Scientist: Which surface of the target, a GerMN domain-containing protein, does this 85-residue minibinder cover?

Colleague: It lies over one face of a helix and the neighboring strands and loops, a mix of nonpolar, polar and charged side chains. All structures and binding effects here are computed, so experiments might show something different.

Scientist: The target sequence is MRASAAIVFVAFMAAGCTRHPSVSQPHQITVYYCQAGSDKLMPVQFSIDPKLQGSAAQKYALNQLLVGPTVGRDSVVLFPEGTQASLSRQGKTAIVNLTGTATKSFQGGATDEAAMFKSLTYTLTSFPDITAVQVLVGGQKAAALPGGHFELDEPLTRDTFAQ

The starting binder is SNDDIKKYQERQKEIIERYREQVKREIRELGEGVEENERLLDELIERVKRNPRAIEILNKLLQAVLIYEESEEFREALKRLLEEV

A model of the two together, with the target as the first chain:
């Protein structure tokens, strides 16, 4: 027995309110964006090669988060242009090192800043082996982005944004 | 407007260069054959620049470099992508 996901596959019967929205496509990932000017999540699914799994799928999801959705790119909050990110792991914590533009003074507002990190956290924690995201800036832990106000010194989880 | 067209073109260039830089980093982690893989990548990028409708091939490219652990397998995938553009 593997959690509810394994039961869903084997039984293939809806037990009511636990149904999966992802049906006809066998391999896809979800990237969570936030609507521009808010913190409302806008999930977008990307089809992927069946061989793209594990850390490779997580790296791909991170790239798609930085690039933005194919349609409606101006409707979501994205990290500033020139932001680079790399992914590593410490247990169930994803370590995301932000470089490039992220090391320069952040120019956005507080709502967009929080939305950026909500998007990152929800996207990475959608993978079952990741429960938290520790952000580094220029390879080091920081209290916030340069010029920013969102606290980055502790790992981010979905509870960080649950209010 | 003319400003909207310029903004779109600049966004497309930034996206293309992001994929180039990401794939180059992954090519270097693969090791052997880096110079040949980077040359093929640069050729693919130039073709995509001339046909922006082909920008979705960059998603396949990034997935390929993340899937394959051997530079020869990736090089074969790169050559196939070049034929699609």
């Amino acid at each position: 027995m593997r959690a509810s996901a394994a039961i869903v596959f084997v039984a293939f019967m809806a037990a009511g309110c636990t149904r999966h929205p992802s049906v006809s496509q066998p391999h896809q990932i979800t990237v969570y964006y936030c609507q521009a000017g808010s913190d409302k999540l806008m999930p977008v699914q990307f089809s992927i090669d069946p061989k793209l799994q594990g850390s490779a799928a997580q790296k791909y999801a991170l790239n798609q988060l930085l690039v933005g959705p194919t349609v409606g790119r101006d409707s979501v909050v994205l990290f500033p242009e020139g932001t680079q990110a790399s992914l590593s792991r410490q247990g169930k914590t994803a370590i995301v090192n932000l470089t490039g533009t992220a090391t320069k003074s952040f120019q956005g507002g507080a709502t967009d800043e929080a939305a950026m990190f909500k998007s990152l956290t929800y996207t990475l924690t959608s993978f079952p082996d990741i429960t938290a995201v520790q952000v580094l800036v220029g390879g080091q832990k920081a209290a916030a982005l340069p010029g920013g106000h969102f606290e980055l010194d502790e790992p981010l989880t979905r509870d960080t944004f649950a209010q | 407007s003319n400003d909207d067209i310029k903004k779109y073109q600049e966004r497309q260039k930034e996206i293309i260069e992001r994929y180039r830089e990401q794939v180059k980093r992954e090519i270097r982690e693969l090791g052997e054959g880096v110079e040949e893989n980077e040359r093929l990548l640069d050729e693919l990028i130039e073709r995509v620049k001339r046909n922006p409708r082909a920008i979705e091939i960059l998603n396949k490219l990034l997935q390929a470099v993340l899937i394959y652990e051997e530079s020869e397998e990736f090089r074969e995938a790169l050559k196939r992508l070049l034929e699609e553009v």

How do they meet?

Colleague: The binder's third helix rests against target I48, L52 and Y60, while its first helix reaches target Q64, V67, R73 and E81. Each step modifies the best design so far, the parent, and is compared with it.

Scientist: The first replacement is Q63R. Binder Q63 sits in the third helix against target I48, L52 and Y60, hydrogen-bonding to Y60 and the backbone of D49. What happens?

Colleague: The modelled interaction gets much weaker, and no reliable pose emerges. Arginine is longer and charged, and probably fits this partly nonpolar spot poorly.

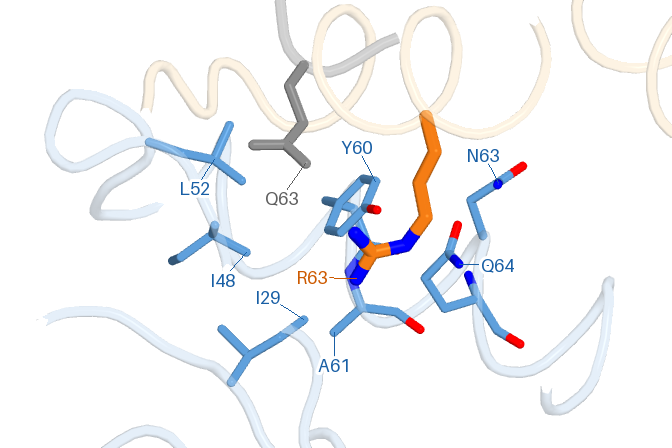
Q63R laid onto the parent's pose near target I48, L52 and Y60, with the old side chain gray, the new one orange and target residues blue. In every panel, a dashed line is a polar contact in that particular model; the text goes by what most predictions agree on, which may be fewer bonds.

Scientist: What about Q63I, putting a nonpolar residue against those same neighbors?

Colleague: It is predicted to bind far worse, again without a trustworthy pose. Isoleucine's side chain cannot hydrogen-bond, which suggests that packing alone is insufficient here.

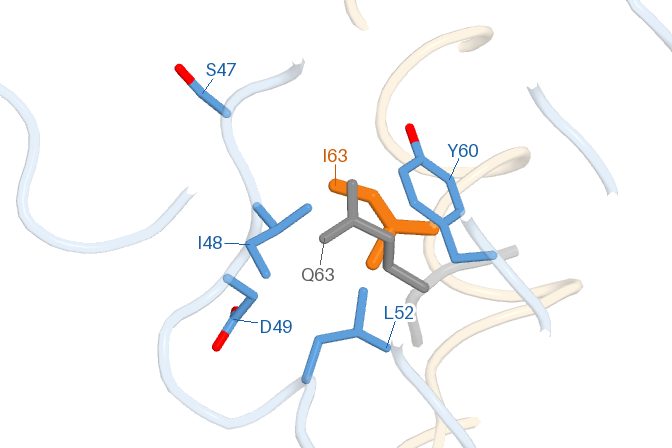
Q63I laid onto the parent's pose beside target I48, D49, L52 and Y60.

Scientist: In the first helix, binder E14 lies against target E81, negative beside negative. How does E14Q fare?

Colleague: Predicted binding is much worse. Q14 keeps touching E81 and adds a hydrogen bond to it, which looks favorable, so the contacts don't explain the loss.

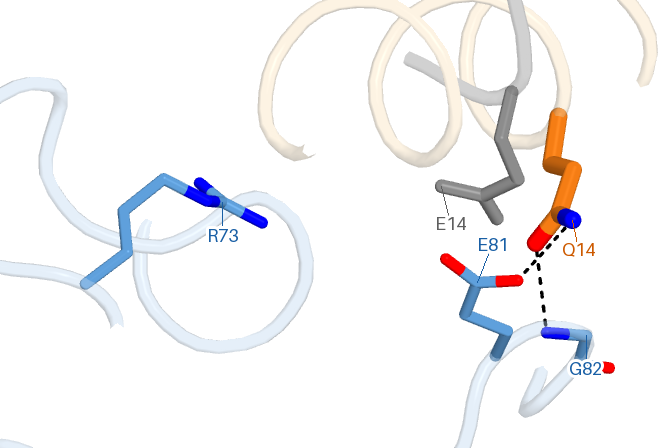
E14Q near target R73, E81 and G82.

Scientist: Next is I15N/N59L. Binder I15 rests on target V67, and binder N59, in the third helix, only grazes target Y60 and Q64.

Colleague: The pair greatly weakens the modelled interaction and leaves the binder's placement uncertain. Losing a nonpolar partner for V67 could hurt, but either replacement might be responsible.

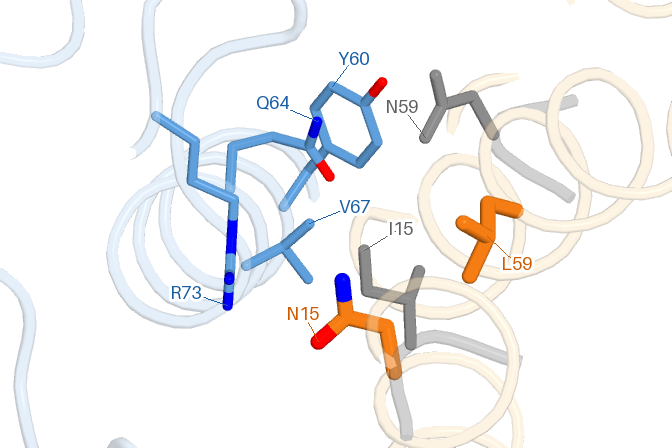
I15N/N59L laid onto the parent's pose near target Y60, Q64 and V67.

Scientist: And E26D/N59T? Binder E26, in the first helix, just brushes target K59, and binder N59 has those light contacts with target Y60 and Q64.

Colleague: This is predicted to bind far worse too, with no dependable pose. Aspartate and threonine both favor helices only weakly, a possible cost even away from the main contacts.

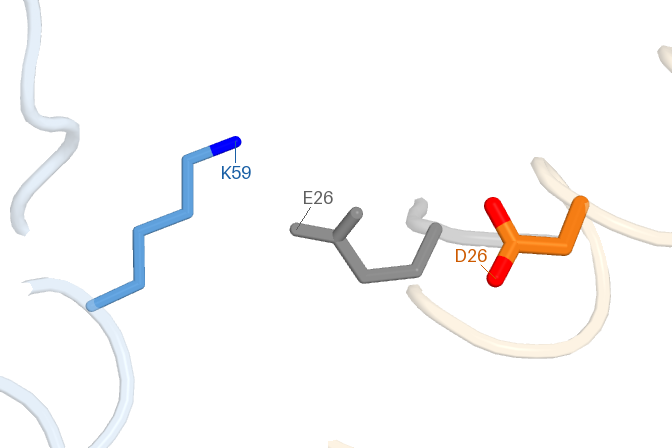
E26D laid onto the parent's pose beside target K59.

Scientist: What does E26D do alone, shortening the side chain that brushes target K59?

Colleague: The modelled interaction becomes much weaker. D26 has no lasting target contact and the pose shifts. Binder R11 loses its salt bridge to target D74, while binder R18 and Y19 come off target L66 and V67, respectively. The damage appears indirect, and it needs no change at binder position 59.

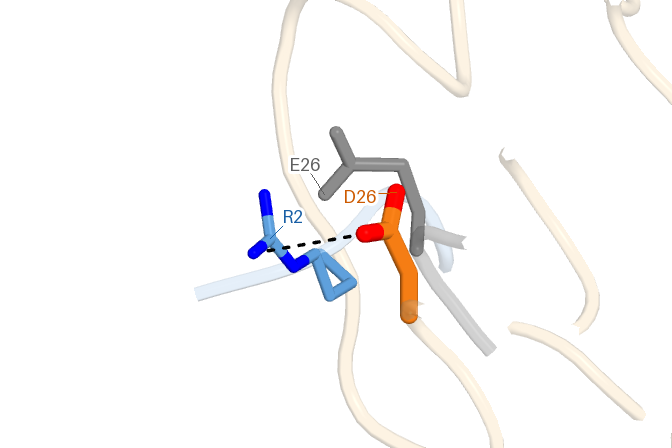
E26D with target R2, the parent laid onto the new pose.

Scientist: Now I15V/R18K, both in the first helix. Binder I15 touches target V67, while binder R18 leans on target L66 and hydrogen-bonds to the backbone of T83.

Colleague: It is predicted to bind worse. In a different pose, V15 meets target N63 and K18 only skims target A85. Two shorter side chains may fail to hold the original arrangement, though their effects can't be separated.

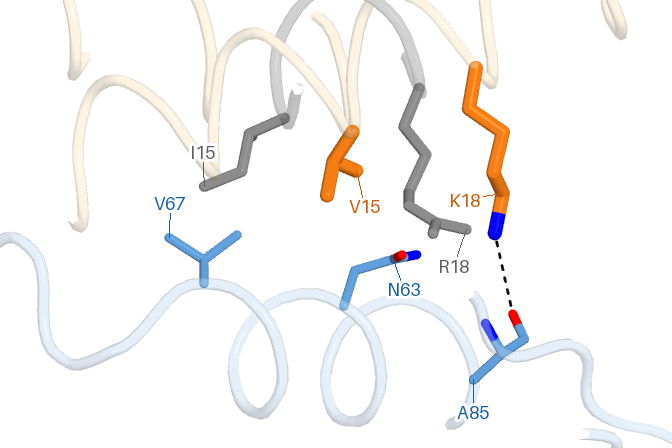
I15V/R18K near target N63, V67 and A85, the parent laid onto the new pose.

Scientist: Take R11K/Q63L. Binder R11, in the first helix, lies against target R73 and forms a salt bridge with D74. Binder Q63 has its packing and hydrogen bonds around target D49 and Y60.

Colleague: The modelled interaction weakens sharply, and no pose is convincing. Lysine keeps the charge, whereas leucine gives up glutamine's amide. That makes Q63L a plausible culprit, without clearing R11K.

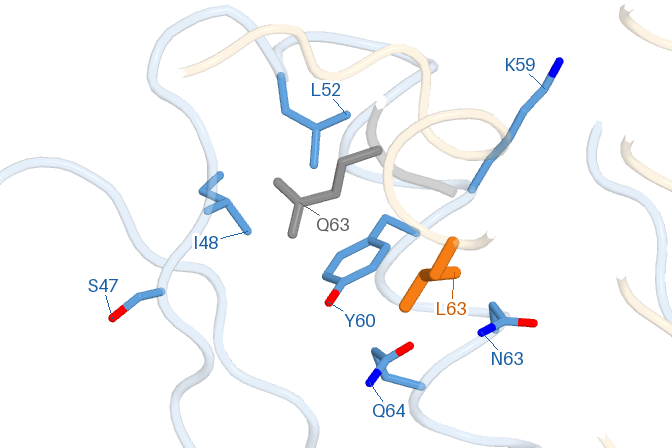
Q63L laid onto the parent's pose among target I48, L52 and Y60.

Scientist: Q63Y/L66W puts two aromatics in the third helix. Binder Q63 sits by target I48, L52 and Y60, and binder L66 touches target L52, K59 and Y60. The result?

Colleague: Far worse predicted binding, with the pose unresolved. Two bulky rings may crowd this patch, and tyrosine is unlikely to reproduce glutamine's hydrogen bonds.

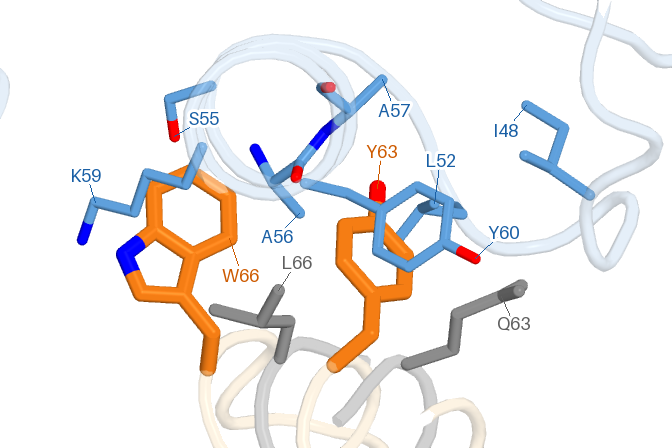
Q63Y/L66W laid onto the parent's pose near target I48, L52, K59 and Y60.

Scientist: And Q63V, a smaller residue where glutamine reaches target Y60 and the D49 backbone?

Colleague: The modelled interaction is much weaker and the placement unreliable. With charged, aromatic and aliphatic substitutes all appearing in poorer designs, the site seems to need glutamine's particular reach and neutral amide.

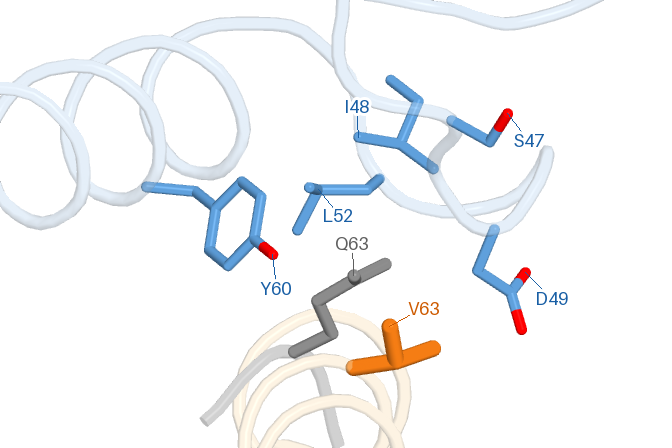
Q63V laid onto the parent's pose beside target I48, D49, L52 and Y60.

Scientist: Binder I67, further along the third helix, presses against target D49, K51 and L52. What does I67Q do?

Colleague: It is predicted to bind far worse and has no well-defined pose. Isoleucine probably covers L52 and the carbon portions of its charged neighbors better than a polar side chain can.

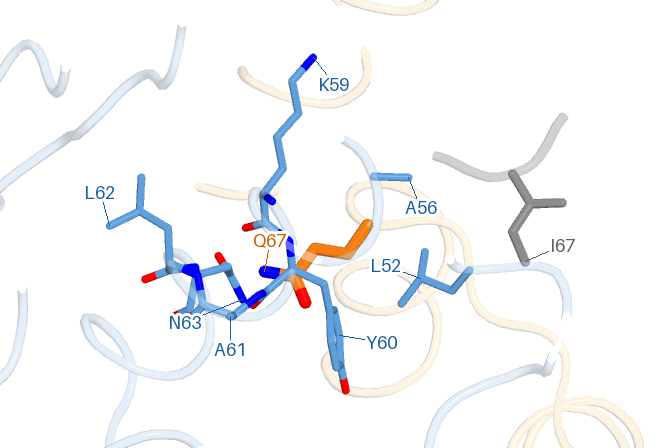
I67Q laid onto the parent's pose, with target L52, K59 and Y60.

Scientist: Then comes E14N/N59I. Binder E14 adjoins target E81, and binder N59 lightly touches target Y60 and Q64.

Colleague: The modelled interaction gets much weaker, without a credible pose. Both amides tried at position 14 accompany losses, as does every replacement at 59, but the latter never comes alone, so blame remains uncertain.

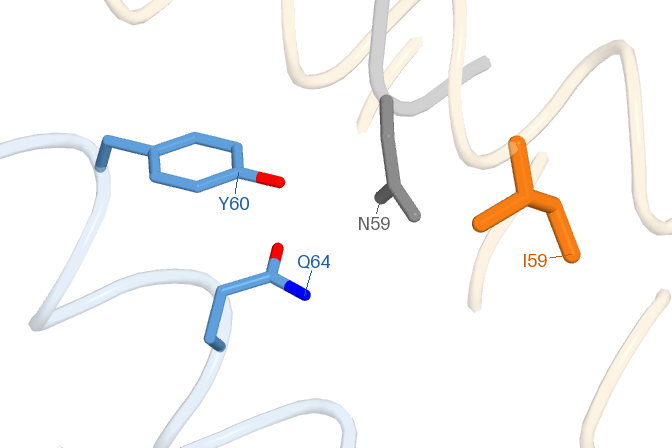
N59I laid onto the parent's pose near target Y60 and Q64.

Scientist: What about R18K/L66F? Binder R18 contacts target L66 and the T83 backbone, and binder L66 lies on target L52, K59 and Y60.

Colleague: This is predicted to bind better and becomes the parent. The pose shifts, with K18 resting on target V67 and forming a salt bridge to E81, despite the positive R73 nearby. F66 fits against target A56, K59, Y60 and N63.

Elsewhere, binder N59 takes over from binder Q63 in hydrogen-bonding to target Y60, binder Q22 reaches target V67, and binder E21 approaches the like-charged target E81. The broad ring and the new charge pair could each help, but neither is isolated, and R18K also appears in the poorer I15V/R18K design.

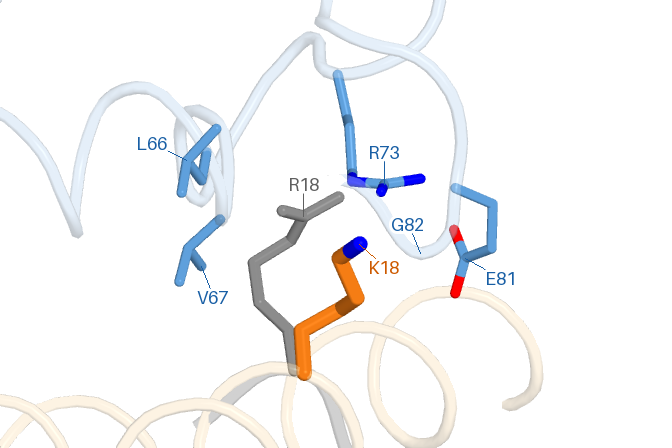
R18K near target V67, R73 and E81, the previous parent laid onto the new pose.

Scientist: In this parent, binder L62 in the third helix lies against target Y60, N63 and Q64. How does L62N do?

Colleague: The modelled interaction weakens greatly. N62 still touches Y60 and hydrogen-bonds to Q64, but the pose moves, separating binder R11 from target D74 and binder Q22 from target V67. A hydrogen bond apparently cannot replace leucine's nonpolar bulk against the target helix.

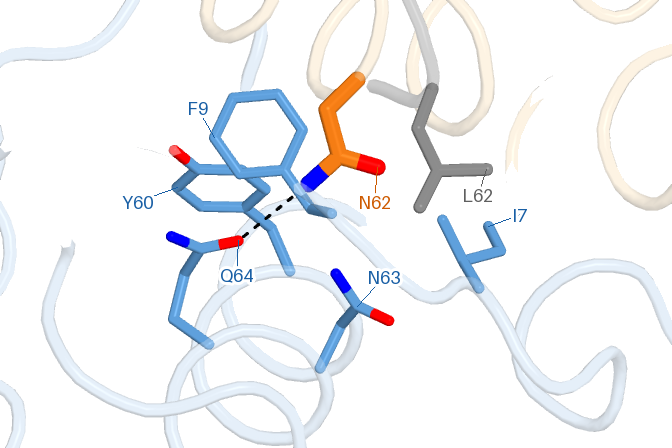
L62N near target Y60, N63 and Q64, the parent laid onto the new pose.

Scientist: Binder E26 now makes only glancing contact with target N63. What follows from E26N?

Colleague: Much worse predicted binding. N26 keeps no consistent contact, and a shifted pose takes binder K18 and Q22 off target V67. As with aspartate, the effect looks indirect, and the faint original contact doesn't account for it.

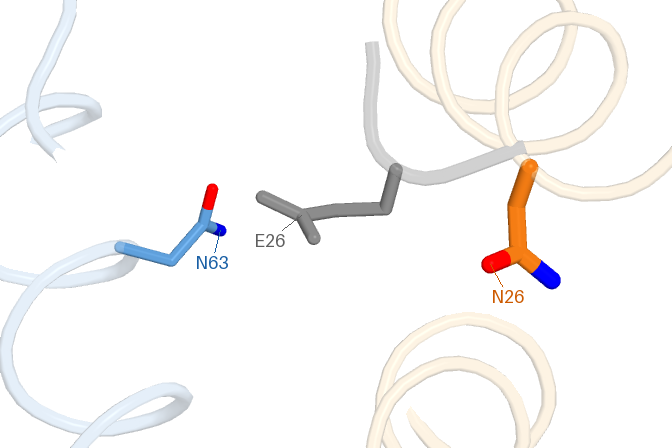
E26N beside target N63.

Scientist: Binder Y19, in the first helix, hydrogen-bonds to target Q64 and rests on V67. What about Y19K?

Colleague: The modelled interaction gets weaker. K19 retains both contacts, binder K18 meets target R73, and the hydrogen bond to target Y60 passes from binder N59 back to Q63. Binder L62 also leaves target Q64. Perhaps a flexible lysine supports this region less well than a rigid ring.

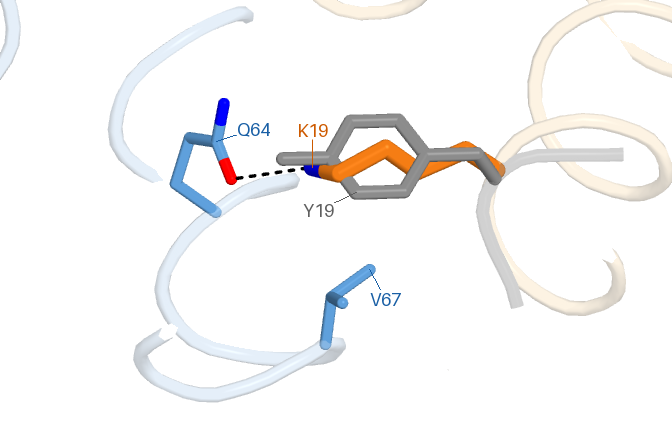
Y19K with target Q64 and V67.

Scientist: Next is R25F. Binder R25, also in the first helix, leans on target Q84, a strand residue.

Colleague: It is predicted to bind better, so it joins R18K/L66F in the parent. F25 stays on Q84 as the pose shifts. Binder Y19 gains contact with target T70, and binder Q22 leaves target V67 and hydrogen-bonds to Q84. Binder R11 loses its salt bridge to target D74, so that pairing seems dispensable. A nonpolar side chain may seat the helix more snugly against the strand.

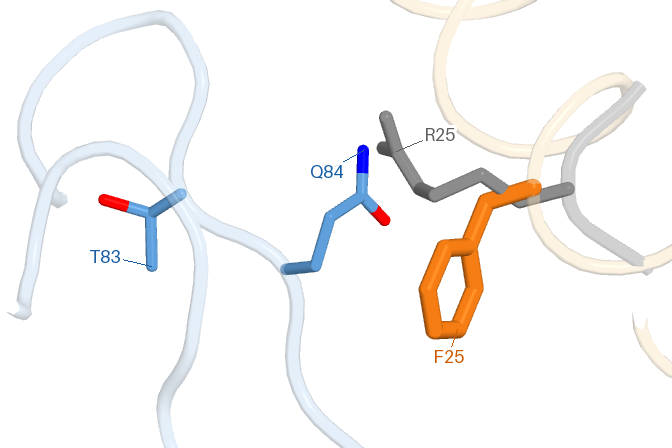
R25F beside target T83 and Q84.

Scientist: And F25I/E26G? Binder F25 lies on target Q84, while binder E26 grazes target N63 and A85.

Colleague: Predicted binding is about the same, and the parent stays. I25 still touches Q84, G26 has no persistent contact, and binder Q22 loses its hydrogen bonds to target N63 and Q84. Isoleucine may serve in place of the ring, although the replacements could offset each other. Since glycine is tolerated here, neither lost contact nor poor helix formation neatly explains the earlier results at position 26.

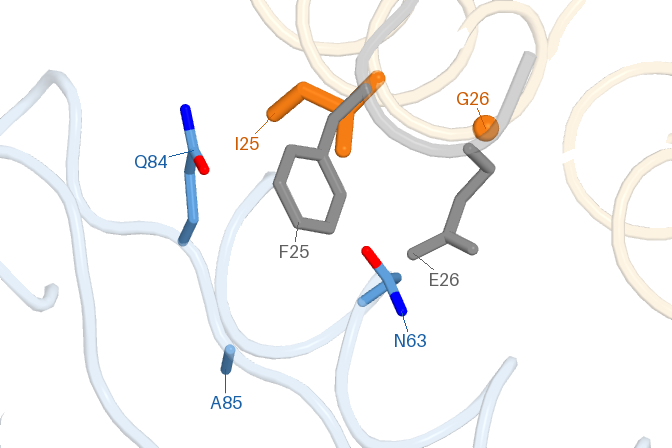
F25I/E26G near target N63, Q84 and A85.

Scientist: Which design comes out best overall?

Colleague: The one carrying R18K/R25F/L66F. It is predicted to bind far better than the start, and its interface is modelled with confidence.

Its sequence is SNDDIKKYQERQKEIIEKYREQVKFEIRELGEGVEENERLLDELIERVKRNPRAIEILNKLLQAVFIYEESEEFREALKRLLEEV

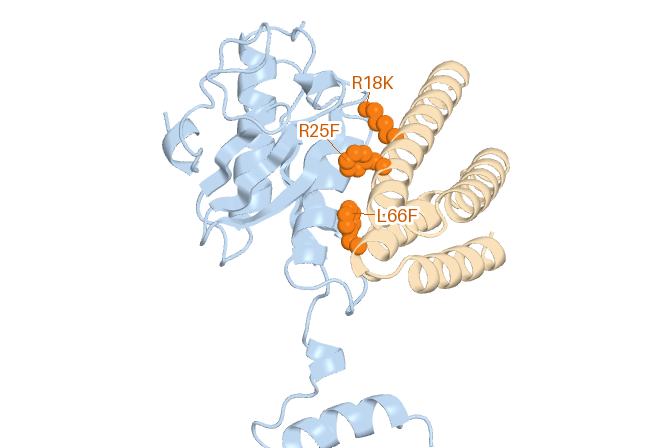
The whole final complex, with the target pale blue, the binder pale orange and side chains that differ from the start as orange spheres.

Scientist: So what does this target want from a binder?

Colleague: On the binder's third helix, the predictions favor glutamine at 63, which finally packs against target I48, L52 and Y60 and hydrogen-bonds to the S47 and D49 backbone. Around it they favor nonpolar side chains: leucine at 62 and phenylalanine at 66 against the target helix, and isoleucine at 67 by target L52. Binder N59 adds a hydrogen bond to target Y60.

On the first helix, they favor tyrosine at 19 across target Q64, V67 and T70, and a nonpolar residue at 25 on target Q84. Binder Q22 hydrogen-bonds to target N63 and Q84, and binder I15 covers target T70. Lysine at 18, on target V67, is supported only together with L66F.

The predictions argue against replacing binder Q63, making 62 or 67 polar, putting lysine at 19, or using aspartate or asparagine at 26. They also favor keeping binder E14, because removing an apparent charge repulsion need not strengthen the modelled interaction.